Nanobody variants against a RelE family toxin

The target is a type II toxin-antitoxin system RelE family toxin from Hyphomicrobiales: MKVRITVEATYGDGLKALPPDRKKAANRAILKFAEEPGLPSLRFRPLRGQPNFYIINPTKGDRIILRMDGPDLYAVVDVGPHDNVYRRWDR

The starting binder is a nanobody (VHH): AVQLQASGGGFVQPGGSLRLSCAASGFDIDGYAIGWFRQAPGKEREFVSAIGILLGSTYYADSVKGRFTISRDNSKNTVYLQMNSLRAEDTATYYCAASRYYYMTSLSDVAYWGQGTQVTVSS

The two are predicted to dock like this:
């Protein structure tokens, strides 16, 4: 099943702050999500307190935030170390 | 206005090479998936290759893998398709296309089309 993914500028901003290996990991996670959202290693799950927002884990330490814009349509809106991401999105 | 201008088509013998260019205006190409589709007479337009948003991951149709290379030059706002080892079946009108999606592999992904450039591979 193919999920379509758009990209917000805020994702690009988060990506700039990552070293190259973690940028590549984020890219792989997005591609895996598009192909197989239920893949266990992604840990695809709702973002607490934020309707229509979700999280996947490109690495143990990083998080990608997605917004669901339709049943098979998501926007990537943020990426970074989990503490920084949770601070930006935790209320 | 958003425009995609394709160029670089021509006549070439089998085994030859061509380089297509797609110059964009009205938007920055690193914010879109940019790529190429082609259409031979009497056939449906089909995906050839695309380069993805930001990191520039590349995608190829199976029929062109190993022979075609897509690249992006953000300073010139241009995408290139280097076509090597050309075959008669590569003869088609080649269209540059842009998508709002992270990657582009089908006609339904396309937001903007360029005008076509003809590639003819014949003895």

The site combines target strand residues (Arg4 to Glu8, and Leu73), helical residues (Ala9, Tyr11, Gly12, Leu15, Asn27, Ile30 and Leu31) and the loop residue Lys2. At the start, the binder's CDR2 loop lies mainly against the helices. Its CDR3 loop follows the strand, where Tyr102 forms a backbone hydrogen bond with target Ile5 and Asp109 pairs with target Lys2 and Arg4.

All structures and outcomes here are computed predictions, and none comes from an assay. Residues are numbered sequentially along each chain, without an antibody numbering scheme. Each step mutates the running best binder and is compared with it.

Step 1. The G31Y+Y102L variant is predicted to bind more strongly than the start. In CDR1, Tyr31 reaches target Gly12, where glycine had no stable contact. Leu102 keeps the backbone bond and the packing against target Ile5 and Leu31, but gives up target Val7, Asn27 and Ile30. Binder Tyr103 also gains a hydrogen bond to target Glu35. Neither mutation can be credited alone, and both enter the running best.

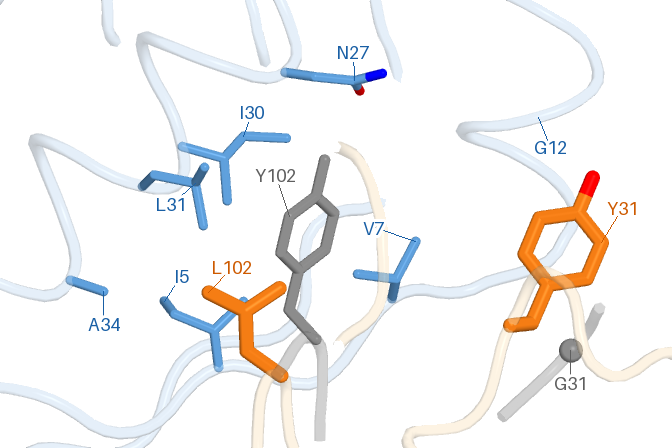
G31Y+Y102L, with old side chains in gray, new ones in orange and target residues, including Ile5, Gly12 and Leu31, in blue. Here and below, any dashes link polar atoms that lie close in one sampled model; the description keeps to bonds found in a majority of the models.

Step 2. Our model estimates that L55I+Y101W+D109E greatly diminishes binding. In the running best, Leu55 rests on target Asn27, Arg28 and Leu31, Tyr101 covers target Arg4, Thr6 and Leu73, and Asp109 forms a salt bridge with that arginine. The variant cannot be placed reliably, so contacts do not identify the cause, and it is set aside.

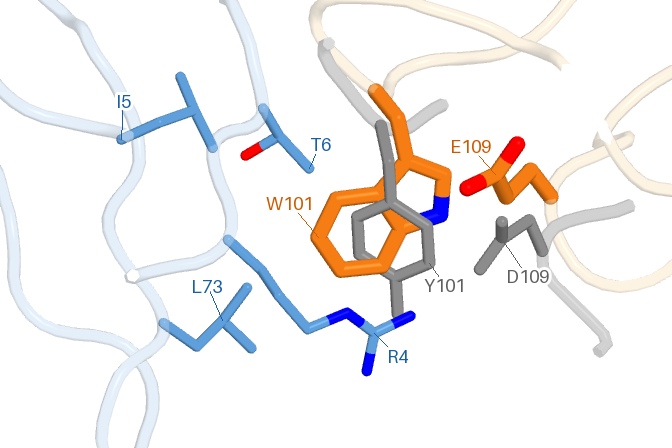
Y101W+D109E beside target Arg4, Ile5, Thr6 and Leu73.

Step 3. With Y31H+L55G engineered in, the binder is expected to be a looser partner. The mutations replace the ring lying on target Gly12 and remove the side chain lying on target Asn27, Arg28 and Leu31. Lost nonpolar surface is a plausible cause, but the binding geometry is too uncertain to confirm it. Neither mutation is kept.

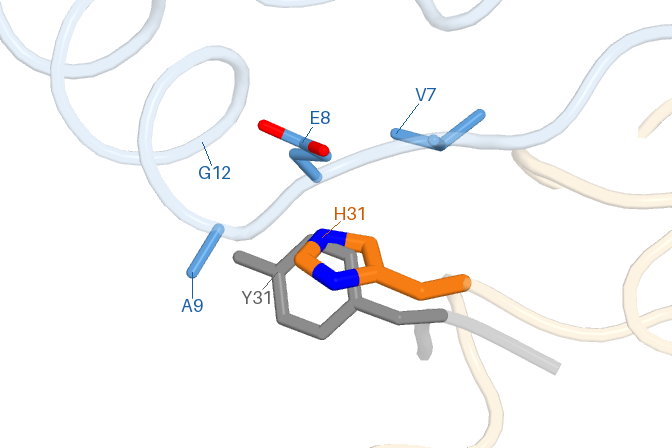
Y31H near target Val7, Glu8, Ala9 and Gly12.

Step 4. Under R100N, interaction with the target is predicted to be disfavoured. Arginine and asparagine both only graze target Ile5, Thr6 and Val7, so the contacts do not explain the difference. The length or charge of arginine may matter, and Arg100 stays.

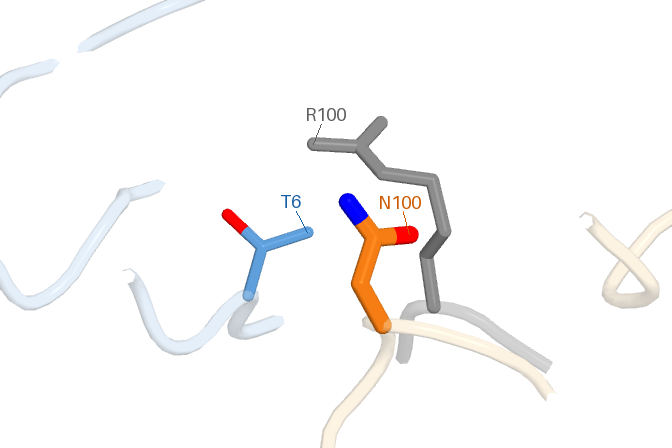
R100N beside target Thr6.

Step 5. The model says Y31H+R100Y severely weakens the interface. Binder Tyr31 had rested on target Gly12, with Arg100 skimming the target strand, and the variant has no dependable placement to compare with these. The result fits a preference for arginine at position 100, although the histidine may share responsibility. The running best is unchanged.

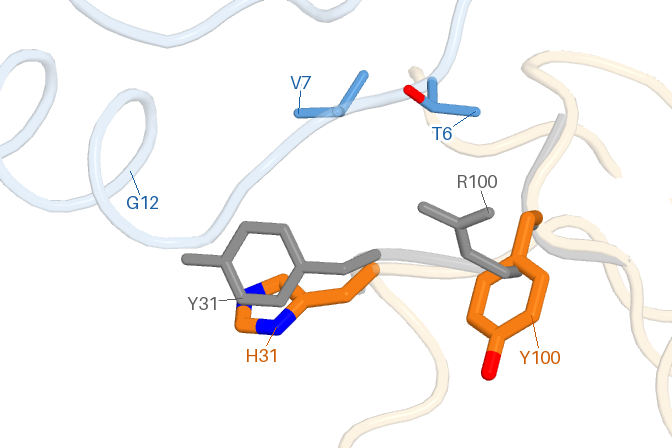
Y31H+R100Y laid onto the earlier design's pose, with target Thr6, Val7 and Gly12.

Step 6. The I53L+L102W+Y103K variant is computed to bind about as strongly as the running best. Leu53 meets target Val7 as isoleucine did. Trp102 holds on to target Ile5 and exchanges target Leu31 for Arg4 and Ala34. Lys103 loses the tyrosine's hydrogen bond to target Glu35, while binder Leu54 gains a backbone hydrogen bond to target Asn27. These shifts may offset one another, and the variant is not carried forward.

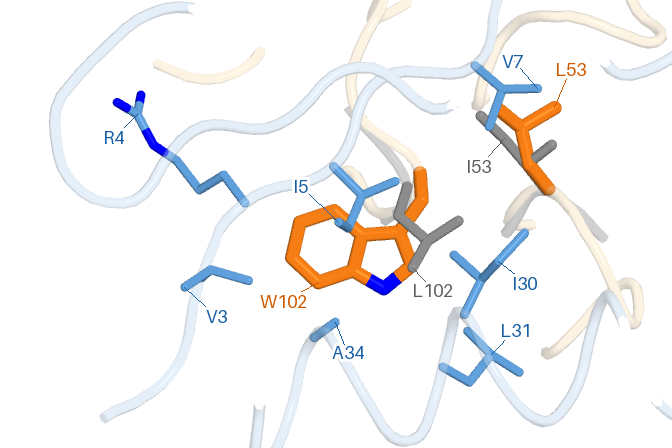
I53L+L102W among target Arg4, Ile5, Val7, Leu31 and Ala34.

Step 7. By our model's estimate, Y31F+R100Y+Y103I sharply reduces binding. Phe31 removes the hydroxyl from the ring at target Gly12, Tyr100 puts a bulky ring where arginine brushed the strand, and the Ile103 side chain cannot hydrogen-bond to target Glu35. No trustworthy complex emerges, and the mutations are dropped. Both variants with Tyr100 fare very poorly, though neither isolates it.

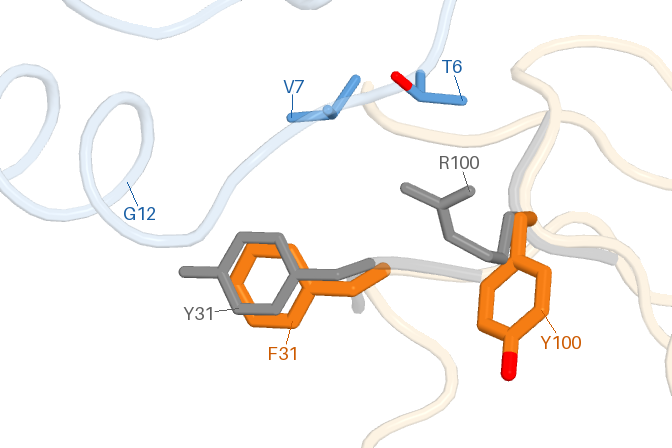
Y31F+R100Y near target Thr6, Val7 and Gly12.

Step 8. If S57V+L102I+Y103K is introduced, the target is predicted to find the binder a tighter partner. Val57 lightly touches target Leu31, where serine had no lasting contact. Ile102 keeps its backbone bond and packing with target Ile5 but leaves target Leu31. Lys103 turns the hydrogen bond with target Glu35 into a salt bridge. Elsewhere, binder Ser108 gains a hydrogen bond to target Arg4, and binder Tyr31 slips off Gly12. The charge pair and the nonpolar valine may both help, and all three mutations join the running best.

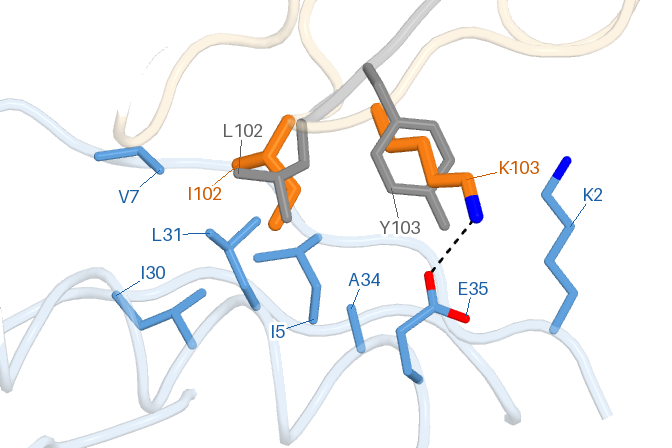
L102I+Y103K with target Lys2, Ile5, Leu31 and Glu35.

Step 9. Under G52F, the modelled interaction is strongly favoured. Glycine made no steady contact, whereas Phe52 lies against target Val7. Binder Tyr31 gains contacts with target Val7, Glu8 and Ala9, while binder Leu54 releases target Asn27, Ile30 and Leu31. The ring probably helps bury the nonpolar valine and may also reseat the neighbouring loops. This variant becomes the running best.

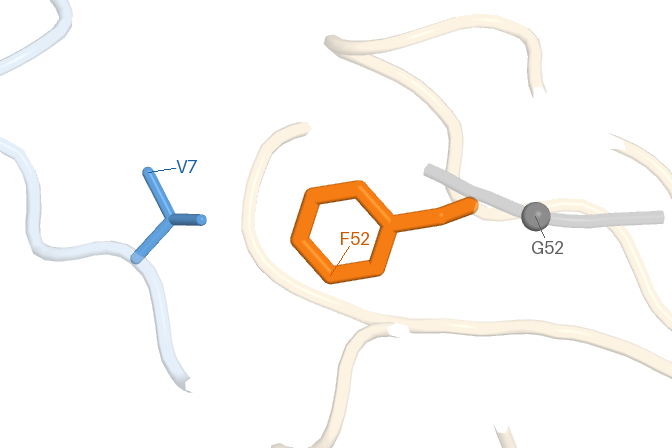
G52F beside target Val7.

Step 10. The model says L54I+L55T+V57L greatly weakens the interface. Leu54 sat against target Tyr11 and Leu15, but Ile54 only brushes target Val7, Gly12 and Leu15. Thr55 adds a backbone hydrogen bond to target Asn27 but loses target Ile30 and Leu31, and position 57 also shifts from Leu31 to Asn27. Binder Tyr31 loses target Gly12, while Lys103 regains its Glu35 salt bridge. Thinner hydrophobic cover of the helices is the likely cost, and the variant is discarded.

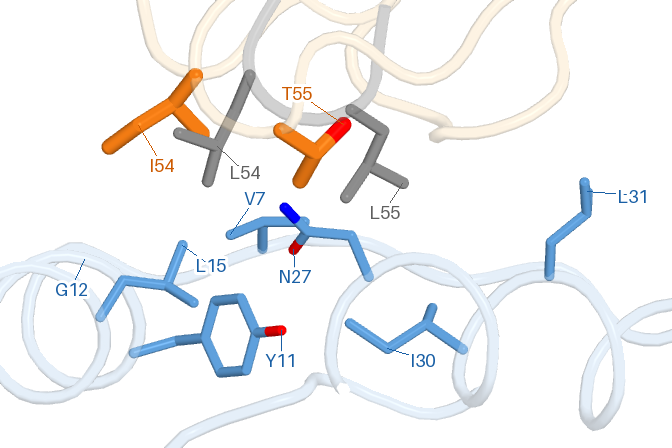
L54I+L55T with target Tyr11, Leu15, Asn27, Ile30 and Leu31.

Step 11. The I102E variant is predicted to bind about as strongly as the running best. Glu102 preserves the backbone bond and packing with target Ile5 and also reaches target Leu31, while binder Lys103 gains a backbone hydrogen bond to target Arg4. Tolerance of such different chemistry suggests that this position works largely through its main chain. Ile102 is retained.

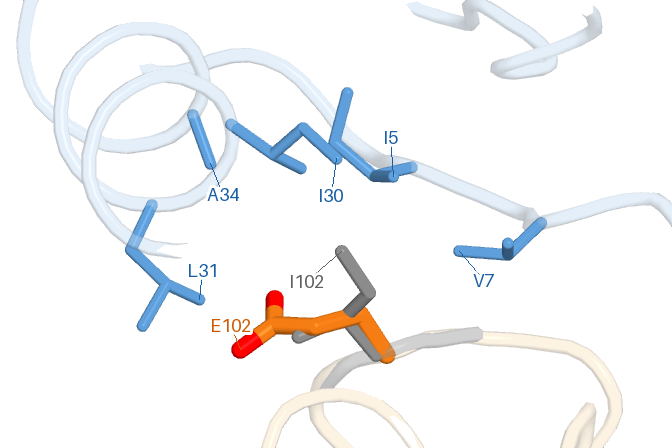
I102E among target Ile5, Val7, Ile30, Leu31 and Ala34.

Step 12. Our model estimates that F52V+Y101F diminishes binding. Val52 no longer reaches target Val7. Phe101 still covers target Arg4, Thr6 and Leu73 but, lacking the hydroxyl, loses the hydrogen bond to Arg4. Binder Tyr31 leaves target Gly12, and Leu54 gains a backbone hydrogen bond to target Asn27. Either mutation could account for the decline, and neither is kept.

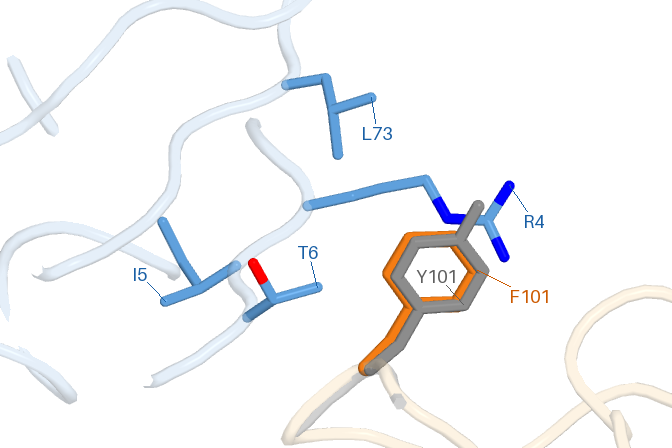
Y101F beside target Arg4, Ile5, Thr6 and Leu73.

Step 13. With L55I+Y101W+I102L built in, the binder is expected to be an essentially unchanged partner. Ile55 covers target Asn27, Ile30 and Leu31 as leucine did, and Leu102 maintains the pairing with target Ile5. Trp101 loses the hydrogen bond to target Arg4 but keeps the tyrosine's packing and adds Ile5. This tolerance casts suspicion on D109E in step 2, although the background differs. The running best stands.

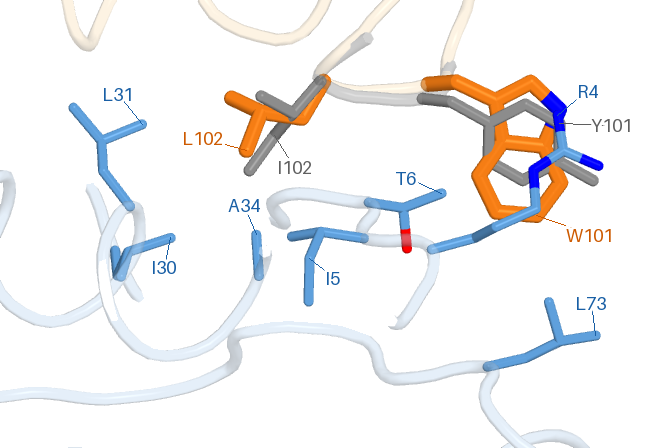
Y101W+I102L with target Arg4, Ile5, Thr6, Leu31 and Leu73.

Step 14. Under L55F+Y101A+I102L, interaction is predicted to be heavily disfavoured. Ala101 gives up target Arg4 and Leu73 and only grazes Ile5 and Thr6. Phe55 adds target Val7 and Tyr11 to the leucine's contacts, and Leu102 adds target Leu31. Binder Arg100 gains a backbone bond with target Val7, while binder Tyr31 loses Val7 and Glu8. Removing the ring at 101 is a likely cause, though crowding by Phe55 may contribute. The variant is set aside.

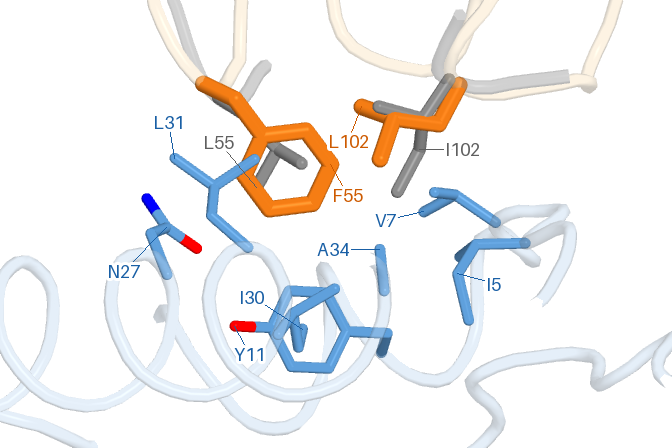
L55F+I102L among target Ile5, Val7, Tyr11, Asn27 and Leu31.

Step 15. According to the model, L55H weakens the interface severely. His55 retains target Asn27 but loses target Ile30 and Leu31, and a renewed salt bridge from binder Lys103 to target Glu35 does not compensate. This single mutation suggests that a polar ring is a poor match for that aliphatic patch, in line with the threonine variant of step 10. Leu55 stays.

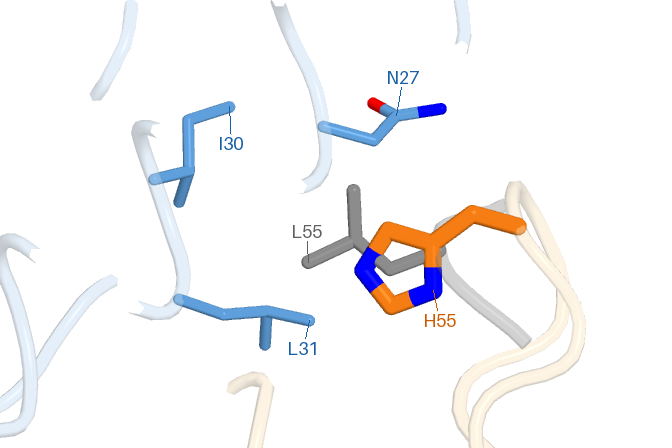
L55H beside target Asn27, Ile30 and Leu31.

Step 16. The F52L+I102Y variant is computed to bind far less strongly. Leu52 makes only glancing contact with target Val7, where phenylalanine was well seated. Tyr102 keeps the backbone bond and packing with target Ile5 and adds target Leu31. The visible loss is at position 52, but a cost from tyrosine cannot be excluded. Neither mutation is carried forward.

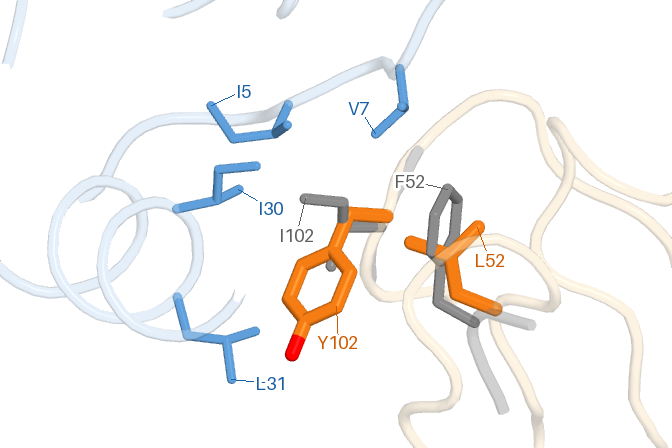
F52L+I102Y with target Ile5, Val7, Ile30 and Leu31.

Step 17. Our model estimates that F52V+L54I+V57F leaves binding about the same. Val52 again loses target Val7, but Ile54 now contacts that residue while holding target Tyr11 and Leu15, and adds a backbone hydrogen bond to target Asn27. Phe57 takes the valine's place on target Leu31. Neighbouring residues may therefore compensate for a smaller side chain at 52. The running best is retained.

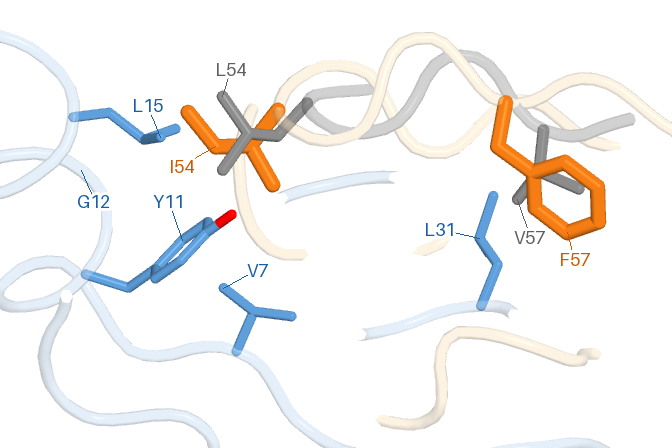
L54I+V57F among target Val7, Tyr11, Leu15 and Leu31.

The best design overall is that of step 9, which carries G31Y+G52F+S57V+Y102I+Y103K. It has a confidently modelled interface and is predicted to bind far better than the start.

Its sequence is: AVQLQASGGGFVQPGGSLRLSCAASGFDIDYYAIGWFRQAPGKEREFVSAIFILLGVTYYADSVKGRFTISRDNSKNTVYLQMNSLRAEDTATYYCAASRYIKMTSLSDVAYWGQGTQVTVSS

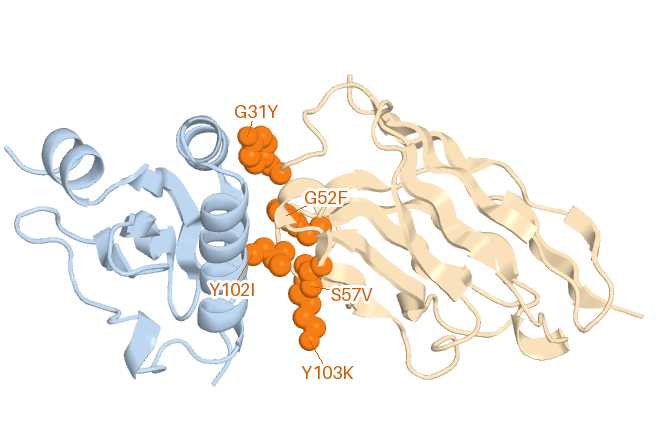
The final complex, with the target in pale blue, the binder in pale orange and side chains that differ from the start as orange spheres.

Along the target strand, the predictions favour a backbone hydrogen bond from binder position 102 to Ile5, with isoleucine, leucine or glutamate all tolerated. They favour a large aromatic residue at 101, tyrosine or tryptophan, over target Arg4, Thr6 and Leu73. Arginine is preferred at 100, where it hydrogen-bonds to the backbone of target Val7 in the final design. Binder Lys103 is less clearly useful, since its salt bridge comes and goes and it ends up near the like charge of target Lys2.

Elsewhere, the predictions favour hydrophobic cover. Binder Phe52 on target Val7 gives the clearest single gain, with binder Tyr31 spanning target Val7 to Ala9 and Gly12. On the helices, Leu54 suits target Tyr11 and Leu15, leucine or isoleucine at 55 suits target Asn27, Ile30 and Leu31, and Val57 adds to the cover of Leu31. The predictions argue against a polar residue or glycine at 55, asparagine or tyrosine at 100, and shrinking 52 without other cover for target Val7. Alanine at 101 and glutamate at 109 also look unfavourable, though that evidence comes only from combined mutations.